# Designing a minibinder against a four helix bundle protein

Target, a four helix bundle protein: MALSNELPVYVETYHYIQAVIDTQKNFPRDVKHTVGQEWIKIAISLPTFIVKANMFKSEREAYLTDFICEFEHCKLIVRLAGDNRWISRKQQSNLMYLEATIGKQVTAWKNASKKKYRKRTSADETD

Starting binder, 92 residues: SNDDDDKDKIGKILSAYEKAKKKKGKGRKKAIKKLIKLAKKSKDPSFIFLIIVLLQKLAKEKGQDTSEIKKLLKKIAKKGSEFERMVVKVAL

Predicted starting complex, target first:
């Protein structure tokens, strides 16, 4: 089993969390202490789903689905922040680039997990 | 855990981090010790992850004393829990 910190998606999620920390400080004070702290709370929960997906092959698809569900909330916060001009266009663009990169990696990993698990099941059924 | 308790803890962690960024000497050391204390009190891996990320950001600051933080991060990389070592070793 490869260490979780060697996975590209773990590294990109780490960078996203760094960007969240740096970006939420620009929020207006009352938004920072509400939406900003919620954004950090959700973002810092994401690496655990990656670690669990890496460790537990049979539950991998489920942990990656949990990641996607939580990550959609992060994406909504970034959209809200951009729409309300709480962040610069450059900050929003950087965050959206990281979100797209992470999203592709998680989706590809989830799909590979489904094919590998289903392939074993389909071989049993065809016999 | 309770959402309001989690946000309160995140607020305390970020406050200690900002104090460590602003201050030098004894004030900076006190703020870093507070970050470490908050990590030790936490049962939630997410808060441990956050604090290690913040320590790494402090360790990369120009114009600040980073020696104690770098020493701490090296200790975590060698003798920390498996989870803590994973977080510290994400180096880019």
């Amino acid at each position: 089993m490869a260490l979780s910190n060697e996975l590209p998606v773990y590294v990109e999620t780490y960078h996203y969390i760094q960007a969240v920390i740096d970006t939420q400080k620009n929020f207006p004070r009352d938004v920072k202490h509400t939406v900003g702290q919620e954004w950090i709370k959700i973002a810092i929960s994401l690496p655990t789903f990656i670690v669990k997906a890496n460790m537990f092959k049979s539950e991998r698809e489920a942990y990656l689905t949990d990641f996607i569900c939580e990550f959609e909330h992060c994406k909504l916060i970034v959209r809200l922040a951009g729409d309300n001009r709480w962040i610069s266009r450059k900050q929003q663009s950087n965050l959206m680039y990281l979100e797209a990169t992470i999203g592709k990696q998680v989706t590809a990993w989830k799909n590979a997990s489904k094919k590998k698990y289903r392939k074993r099941t389909s071989a049993d059924e065809t016999d | 855990s309770n959402d309001d308790d989690d946000k309160d803890k995140i607020g305390k962690i970020l406050s200690a981090y900002e104090k460590a960024k602003k201050k030098k000497g004894k004030g900076r050391k006190k703020a870093i010790k507070k970050l470490i204390k908050l990590a030790k009190k936490s049962k939630d891996p997410s808060f441990i992850f956050l604090i290690i990320v913040l320590l790494q950001k402090l360790a990369k600051e120009k114009g600040q004393d980073t020696s104690e933080i770098k020493k701490l991060l090296k200790k975590i990389a060698k003798k920390g829990s498996e989870f803590e070592r994973m977080v510290v070793k994400v180096a880019l």

The site lies along the target's helices. Binder helix 1 meets target Gln37, Glu38, Ile40, Lys41 and Ile44. Binder helix 3 covers a largely hydrophobic surface that includes target Tyr14, Ile17, Ile21, Ile44 and Pro47, while helix 5 reaches the area around target Asn5 and Tyr10.

All structures here are modelled, so read every effect on binding as a prediction, not a measurement. Each step makes one replacement in the parent sequence, the best binder so far.

## Step 1: E18R

Is the E18R variant predicted to bind more tightly than the parent sequence?

Result: No; predicted binding is weaker. Binder Glu18, in helix 1, grazes target Lys25, whereas arginine finds no lasting partner. A positive charge near that lysine is probably unfavorable.

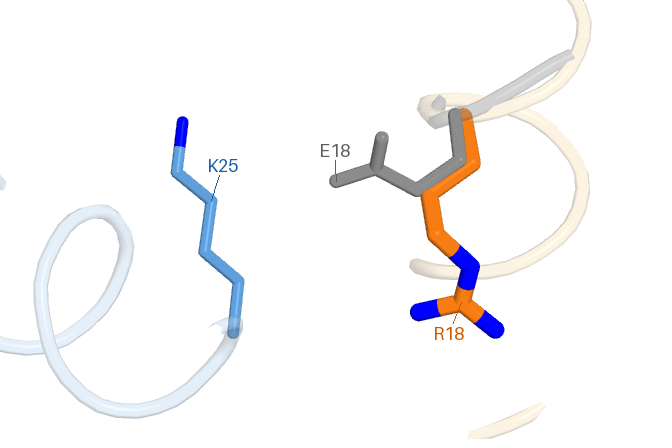
E18R near target Lys25, with the old side chain gray, the new one orange and the target blue. Throughout, dashed lines are the polar contacts of just the one model drawn; a bond that most other predictions lack is treated as absent in the text.

## Step 2: L14Y

Does L14Y do anything to binding at all?

Result: Yes, it greatly weakens predicted binding. Both leucine and tyrosine rest against target Ile40 from helix 1, but contacts elsewhere shift. The bulkier ring may disturb how the binder sits.

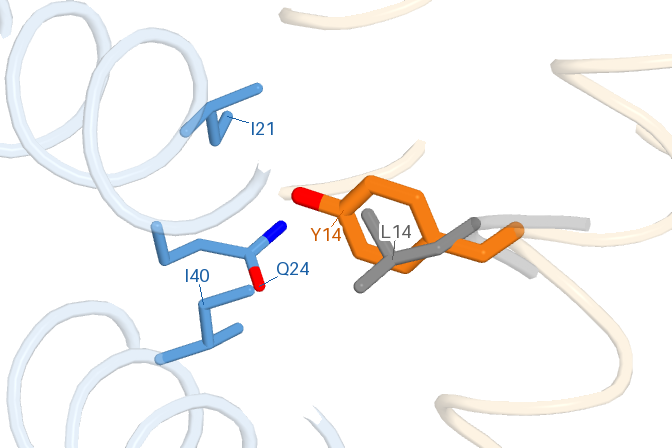
L14Y with target Ile21, Gln24 and Ile40.

## Step 3: Q56Y

What does Q56Y do to binding?

Result: It sharply weakens modelled binding. Binder Gln56, in helix 3, hydrogen-bonds to target Tyr14. The variant cannot be placed reliably on the target, perhaps because a rigid ring cannot stand in for the flexible amide.

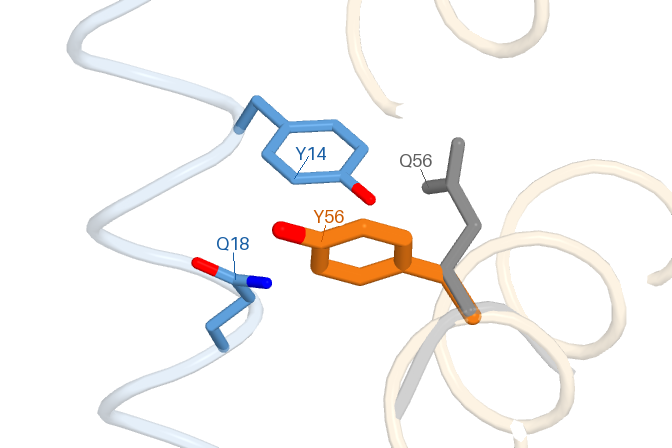
Q56Y overlaid on the parent's pose, with target Tyr14 and Gln18.

## Step 4: L50H

Would L50H be considered an affinity-maturing change?

Result: No, it severely erodes predicted affinity. Binder Leu50, in helix 3, nestles among target Ile21, Ile40 and Ile44. With histidine, no dependable bound arrangement emerges, suggesting that this greasy patch suits a polar ring poorly.

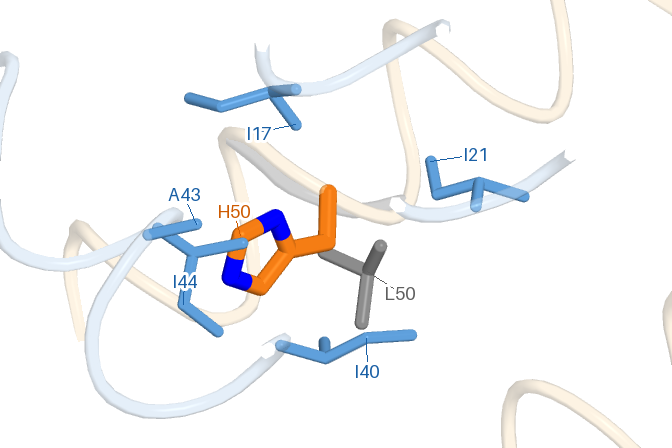
L50H overlaid on the parent's pose, with target Ile21, Ile40 and Ile44.

## Step 5: L92Q

Would the L92Q variant bind less well than the parent sequence?

Result: No, it is expected to bind about as well. The binder's terminal Leu92 only brushes target His15, and glutamine makes no stable contact, so little seems at stake. The parent sequence stays.

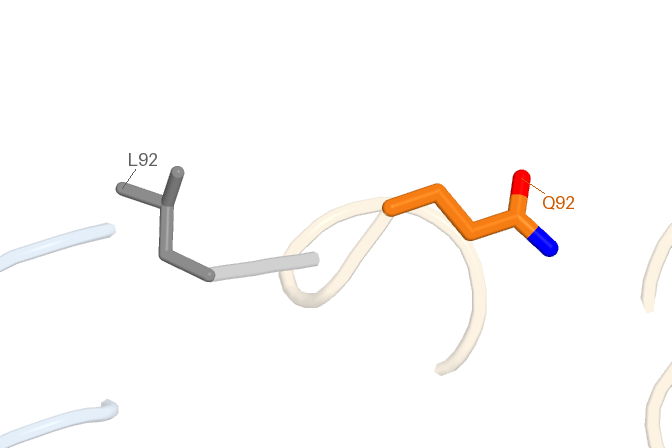
L92Q, with the old binder overlaid on the new pose and no target residue near enough to draw.

## Step 6: F47W

Which word fits the F47W variant's binding: stronger or weaker?

Result: Weaker, by prediction. Either ring at this helix 3 position leans on target Ile44, and binder Ala91 gains contact with target Tyr14. The contacts do not explain the decline.

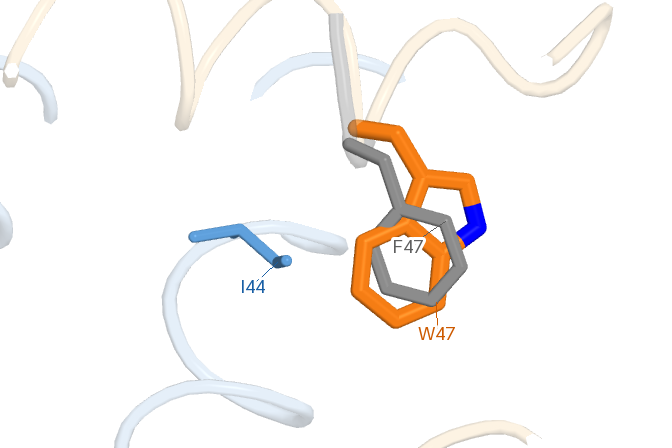
F47W beside target Ile44.

## Step 7: E18D

Does the E18D variant bind more tightly than the parent sequence?

Result: No, predicted binding is essentially unchanged, and the binder keeps Glu18. Aspartate gives up the faint contact with target Lys25 but stays negative. This suggests that arginine's charge mattered more in step 1 than the lost contact.

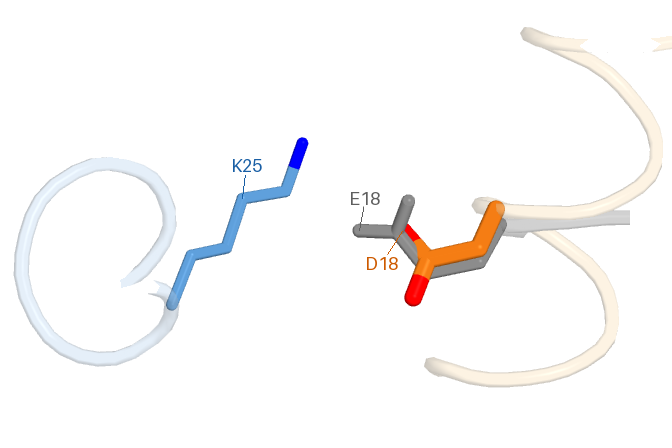
E18D near target Lys25.

## Step 8: I10D

Does I10D affect binding at all?

Result: Yes, it drastically weakens computed binding. Binder Ile10, in helix 1, fits against target Gln37, Ile40, Lys41 and Ile44. The aspartate variant has no trustworthy placement, plausibly because burying a charge there is costly.

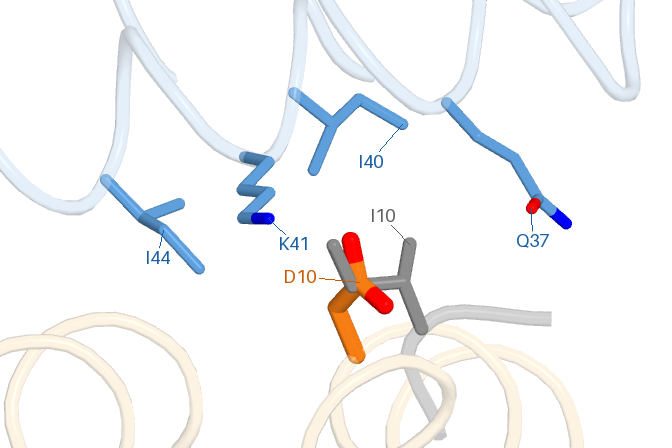
I10D with target Gln37, Ile40, Lys41 and Ile44.

## Step 9: I10M

What does I10M do to binding?

Result: It greatly weakens predicted binding. Methionine still meets target Gln37, Ile40 and Lys41 but misses Ile44, and binder Lys7 loses its salt bridge to target Glu38. Hydrophobicity alone seems insufficient; isoleucine's branched shape may help seat helix 1.

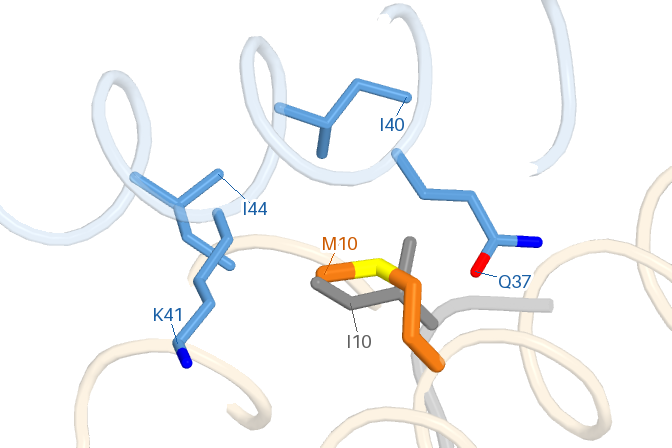
I10M with target Gln37, Ile40, Lys41 and Ile44.

## Step 10: K7L

Would K7L count as an affinity-maturing change?

Result: Yes, it improves predicted affinity. Binder Lys7, in helix 1, forms a salt bridge with target Glu38. Leucine instead lies against target Gln37 and Lys41, with a backbone hydrogen bond to Gln37. Covering the carbon stems of these polar residues may be worth more than the charge pair. K7L is carried forward.

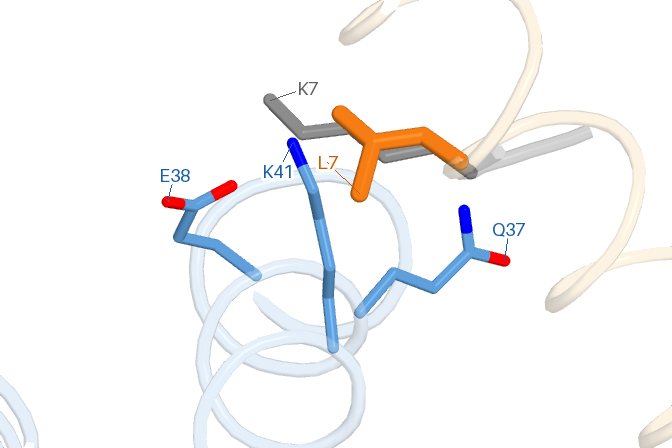
K7L with target Gln37, Glu38 and Lys41.

## Step 11: L7N

Would the L7N variant bind less well than the parent sequence?

Result: Yes, it is predicted to bind less well, so binder Leu7 stays. Asparagine retains the backbone hydrogen bond to target Gln37 but loses the packing against Gln37 and Lys41. That points to nonpolar contact as leucine's advantage.

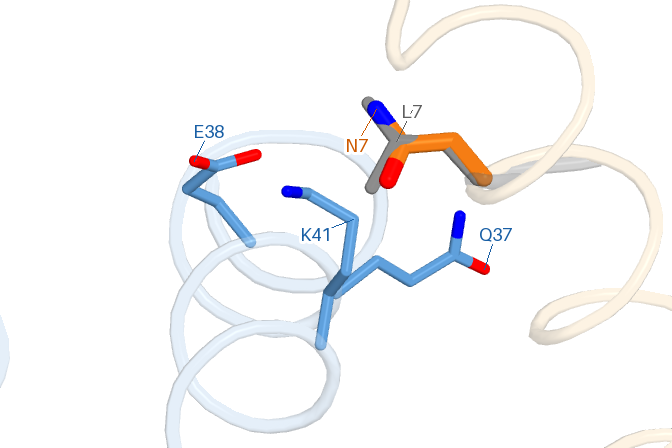
L7N with target Gln37, Glu38 and Lys41.

## Step 12: F49W

Is the F49W variant's binding stronger or weaker?

Result: Far weaker, as modelled. Binder Phe49, in helix 3, touches target Tyr14, Ile17 and Pro47. Tryptophan adds target Tyr10, but binder Ser46 and Gln56 lose their hydrogen bonds to the target. The larger ring may push its neighbors out of position.

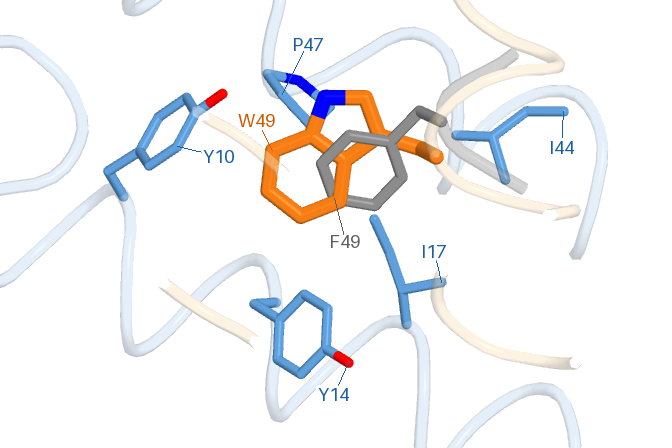
F49W with target Tyr10, Tyr14, Ile17 and Pro47.

## Step 13: F49R

Does the F49R variant bind more tightly than the parent sequence?

Result: No; predicted binding is much weaker. Arginine keeps target Pro47 and hydrogen-bonds to target Thr48 and the Ile44 backbone, but abandons Tyr14 and Ile17. The new bonds apparently cannot pay for a charge in hydrophobic surroundings.

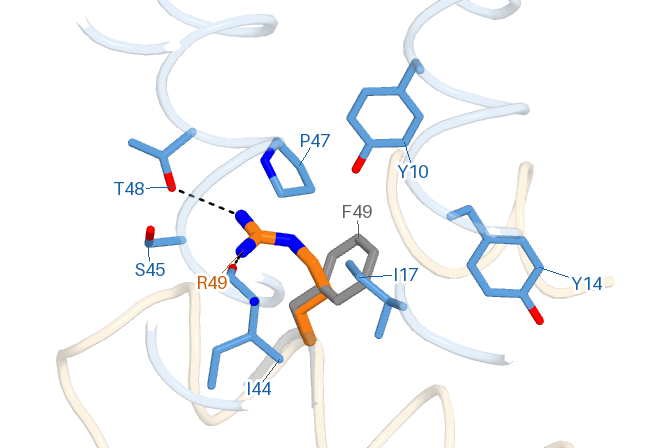
F49R with target Tyr14, Ile17, Ile44, Pro47 and Thr48.

## Step 14: S46K

Does S46K do anything to binding?

Result: Not really; it is predicted to be neutral and is not kept. Binder Ser46, in helix 3, touches target Ile44 and hydrogen-bonds to its backbone. Lysine loses that bond but lies along target Ile44 and Ser45, possibly an even trade.

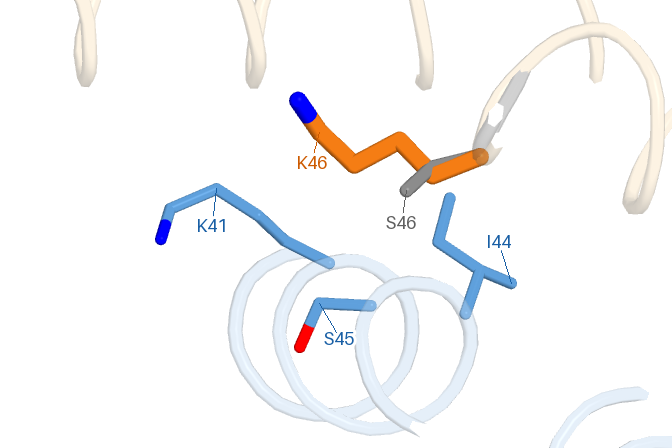
S46K with target Lys41, Ile44 and Ser45.

## Step 15: M86P

What does M86P do to binding?

Result: It strengthens predicted binding. Like methionine, proline at this helix 5 position meets target Ser4, Asn5 and Tyr10. Nearby, binder loop residue Phe83 now settles onto target Thr48, Val51 and Lys52, although binder Phe49 leaves target Tyr14. Proline's compact, rigid ring may help position the loop. M86P joins K7L in the parent sequence.

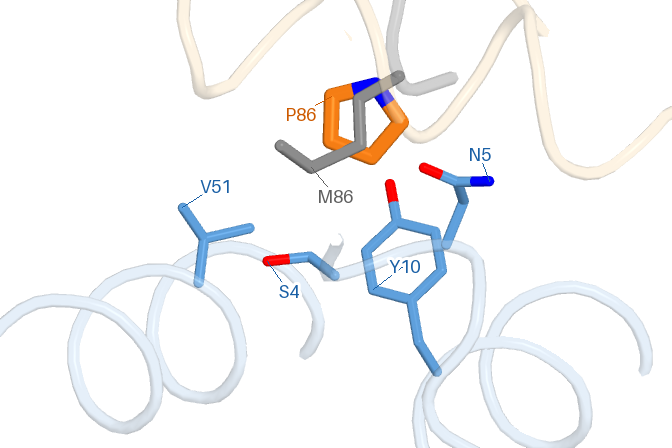
M86P with target Ser4, Asn5, Tyr10 and Val51.

## Step 16: P86H

Would P86H be an affinity-maturing change?

Result: No, it heavily erodes computed affinity. Histidine keeps only target Asn5. Binder Phe83 loses target Thr48 and Lys52, and binder Val87 loses its backbone hydrogen bond to target Tyr10. This fits the idea that proline, which stays, organizes its neighbors.

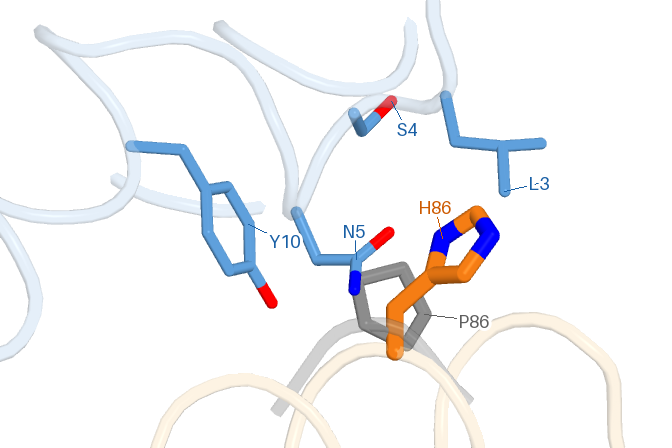
P86H with target Leu3, Ser4, Asn5 and Tyr10.

## Step 17: P45N

Would the P45N variant bind less well than the parent sequence?

Result: No, it is predicted to bind about as well. Both residues merely skim target Thr48 from helix 3, so the position probably contributes little. The binder keeps Pro45.

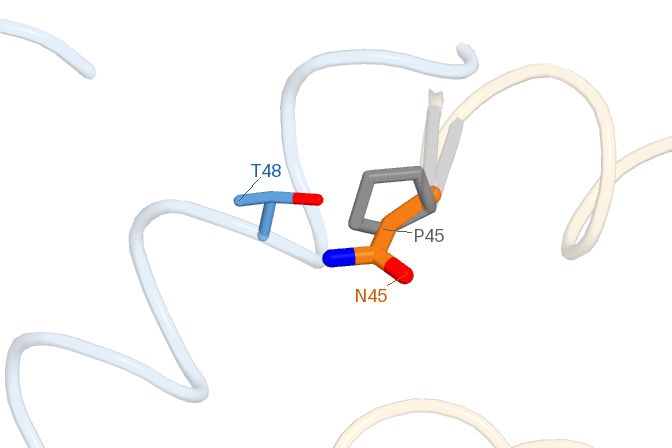
P45N near target Thr48.

## Step 18: F49I

Which word fits the F49I variant's binding: stronger or weaker?

Result: Neither; predicted binding is about equal. Isoleucine holds target Pro47 and loses Ile17, while binder Gln56 and Ala91 gain packing against target Tyr14. A smaller hydrophobic residue seems tolerable where extra bulk or positive charge is not. The binder keeps Phe49.

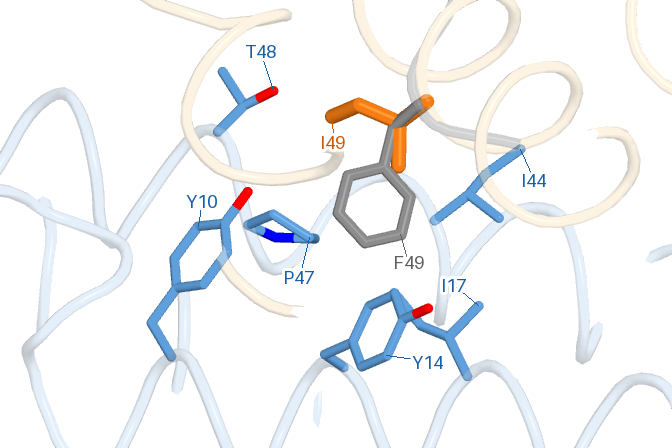
F49I with target Tyr14, Ile17 and Pro47.

## The final design

The best design carries K7L and M86P. It is predicted to bind far better than the start, with a confidently modelled interface.

Final binder: SNDDDDLDKIGKILSAYEKAKKKKGKGRKKAIKKLIKLAKKSKDPSFIFLIIVLLQKLAKEKGQDTSEIKKLLKKIAKKGSEFERPVVKVAL

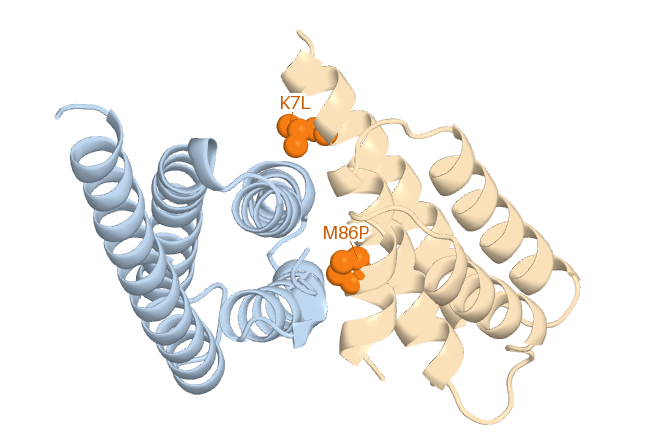
The final complex, with the target pale blue, the binder pale orange and the K7L and M86P side chains as orange spheres.

## What this target wants from a binder

The predictions favor a closely fitted hydrophobic center: binder Ile10 against target Ile40 and its neighbors, and binder Leu50 among target Ile21, Ile40 and Ile44. Around it, they favor binder Leu14, Phe47 and either phenylalanine or isoleucine at 49, with Gln56 hydrogen-bonding to target Tyr14.

On the flanks, they favor binder Leu7 against target Gln37 and Lys41, and binder Pro86 beside target Asn5 and Tyr10, with binder Phe83 reaching the patch around target Val51.

They disfavor larger rings at binder positions 14, 47, 49 and 56, aspartate or methionine at 10, asparagine at 7, histidine at 50 or 86, and arginine at 18 or 49. Binder positions 45, 46 and 92 tolerate the replacements tried, without predicted gain.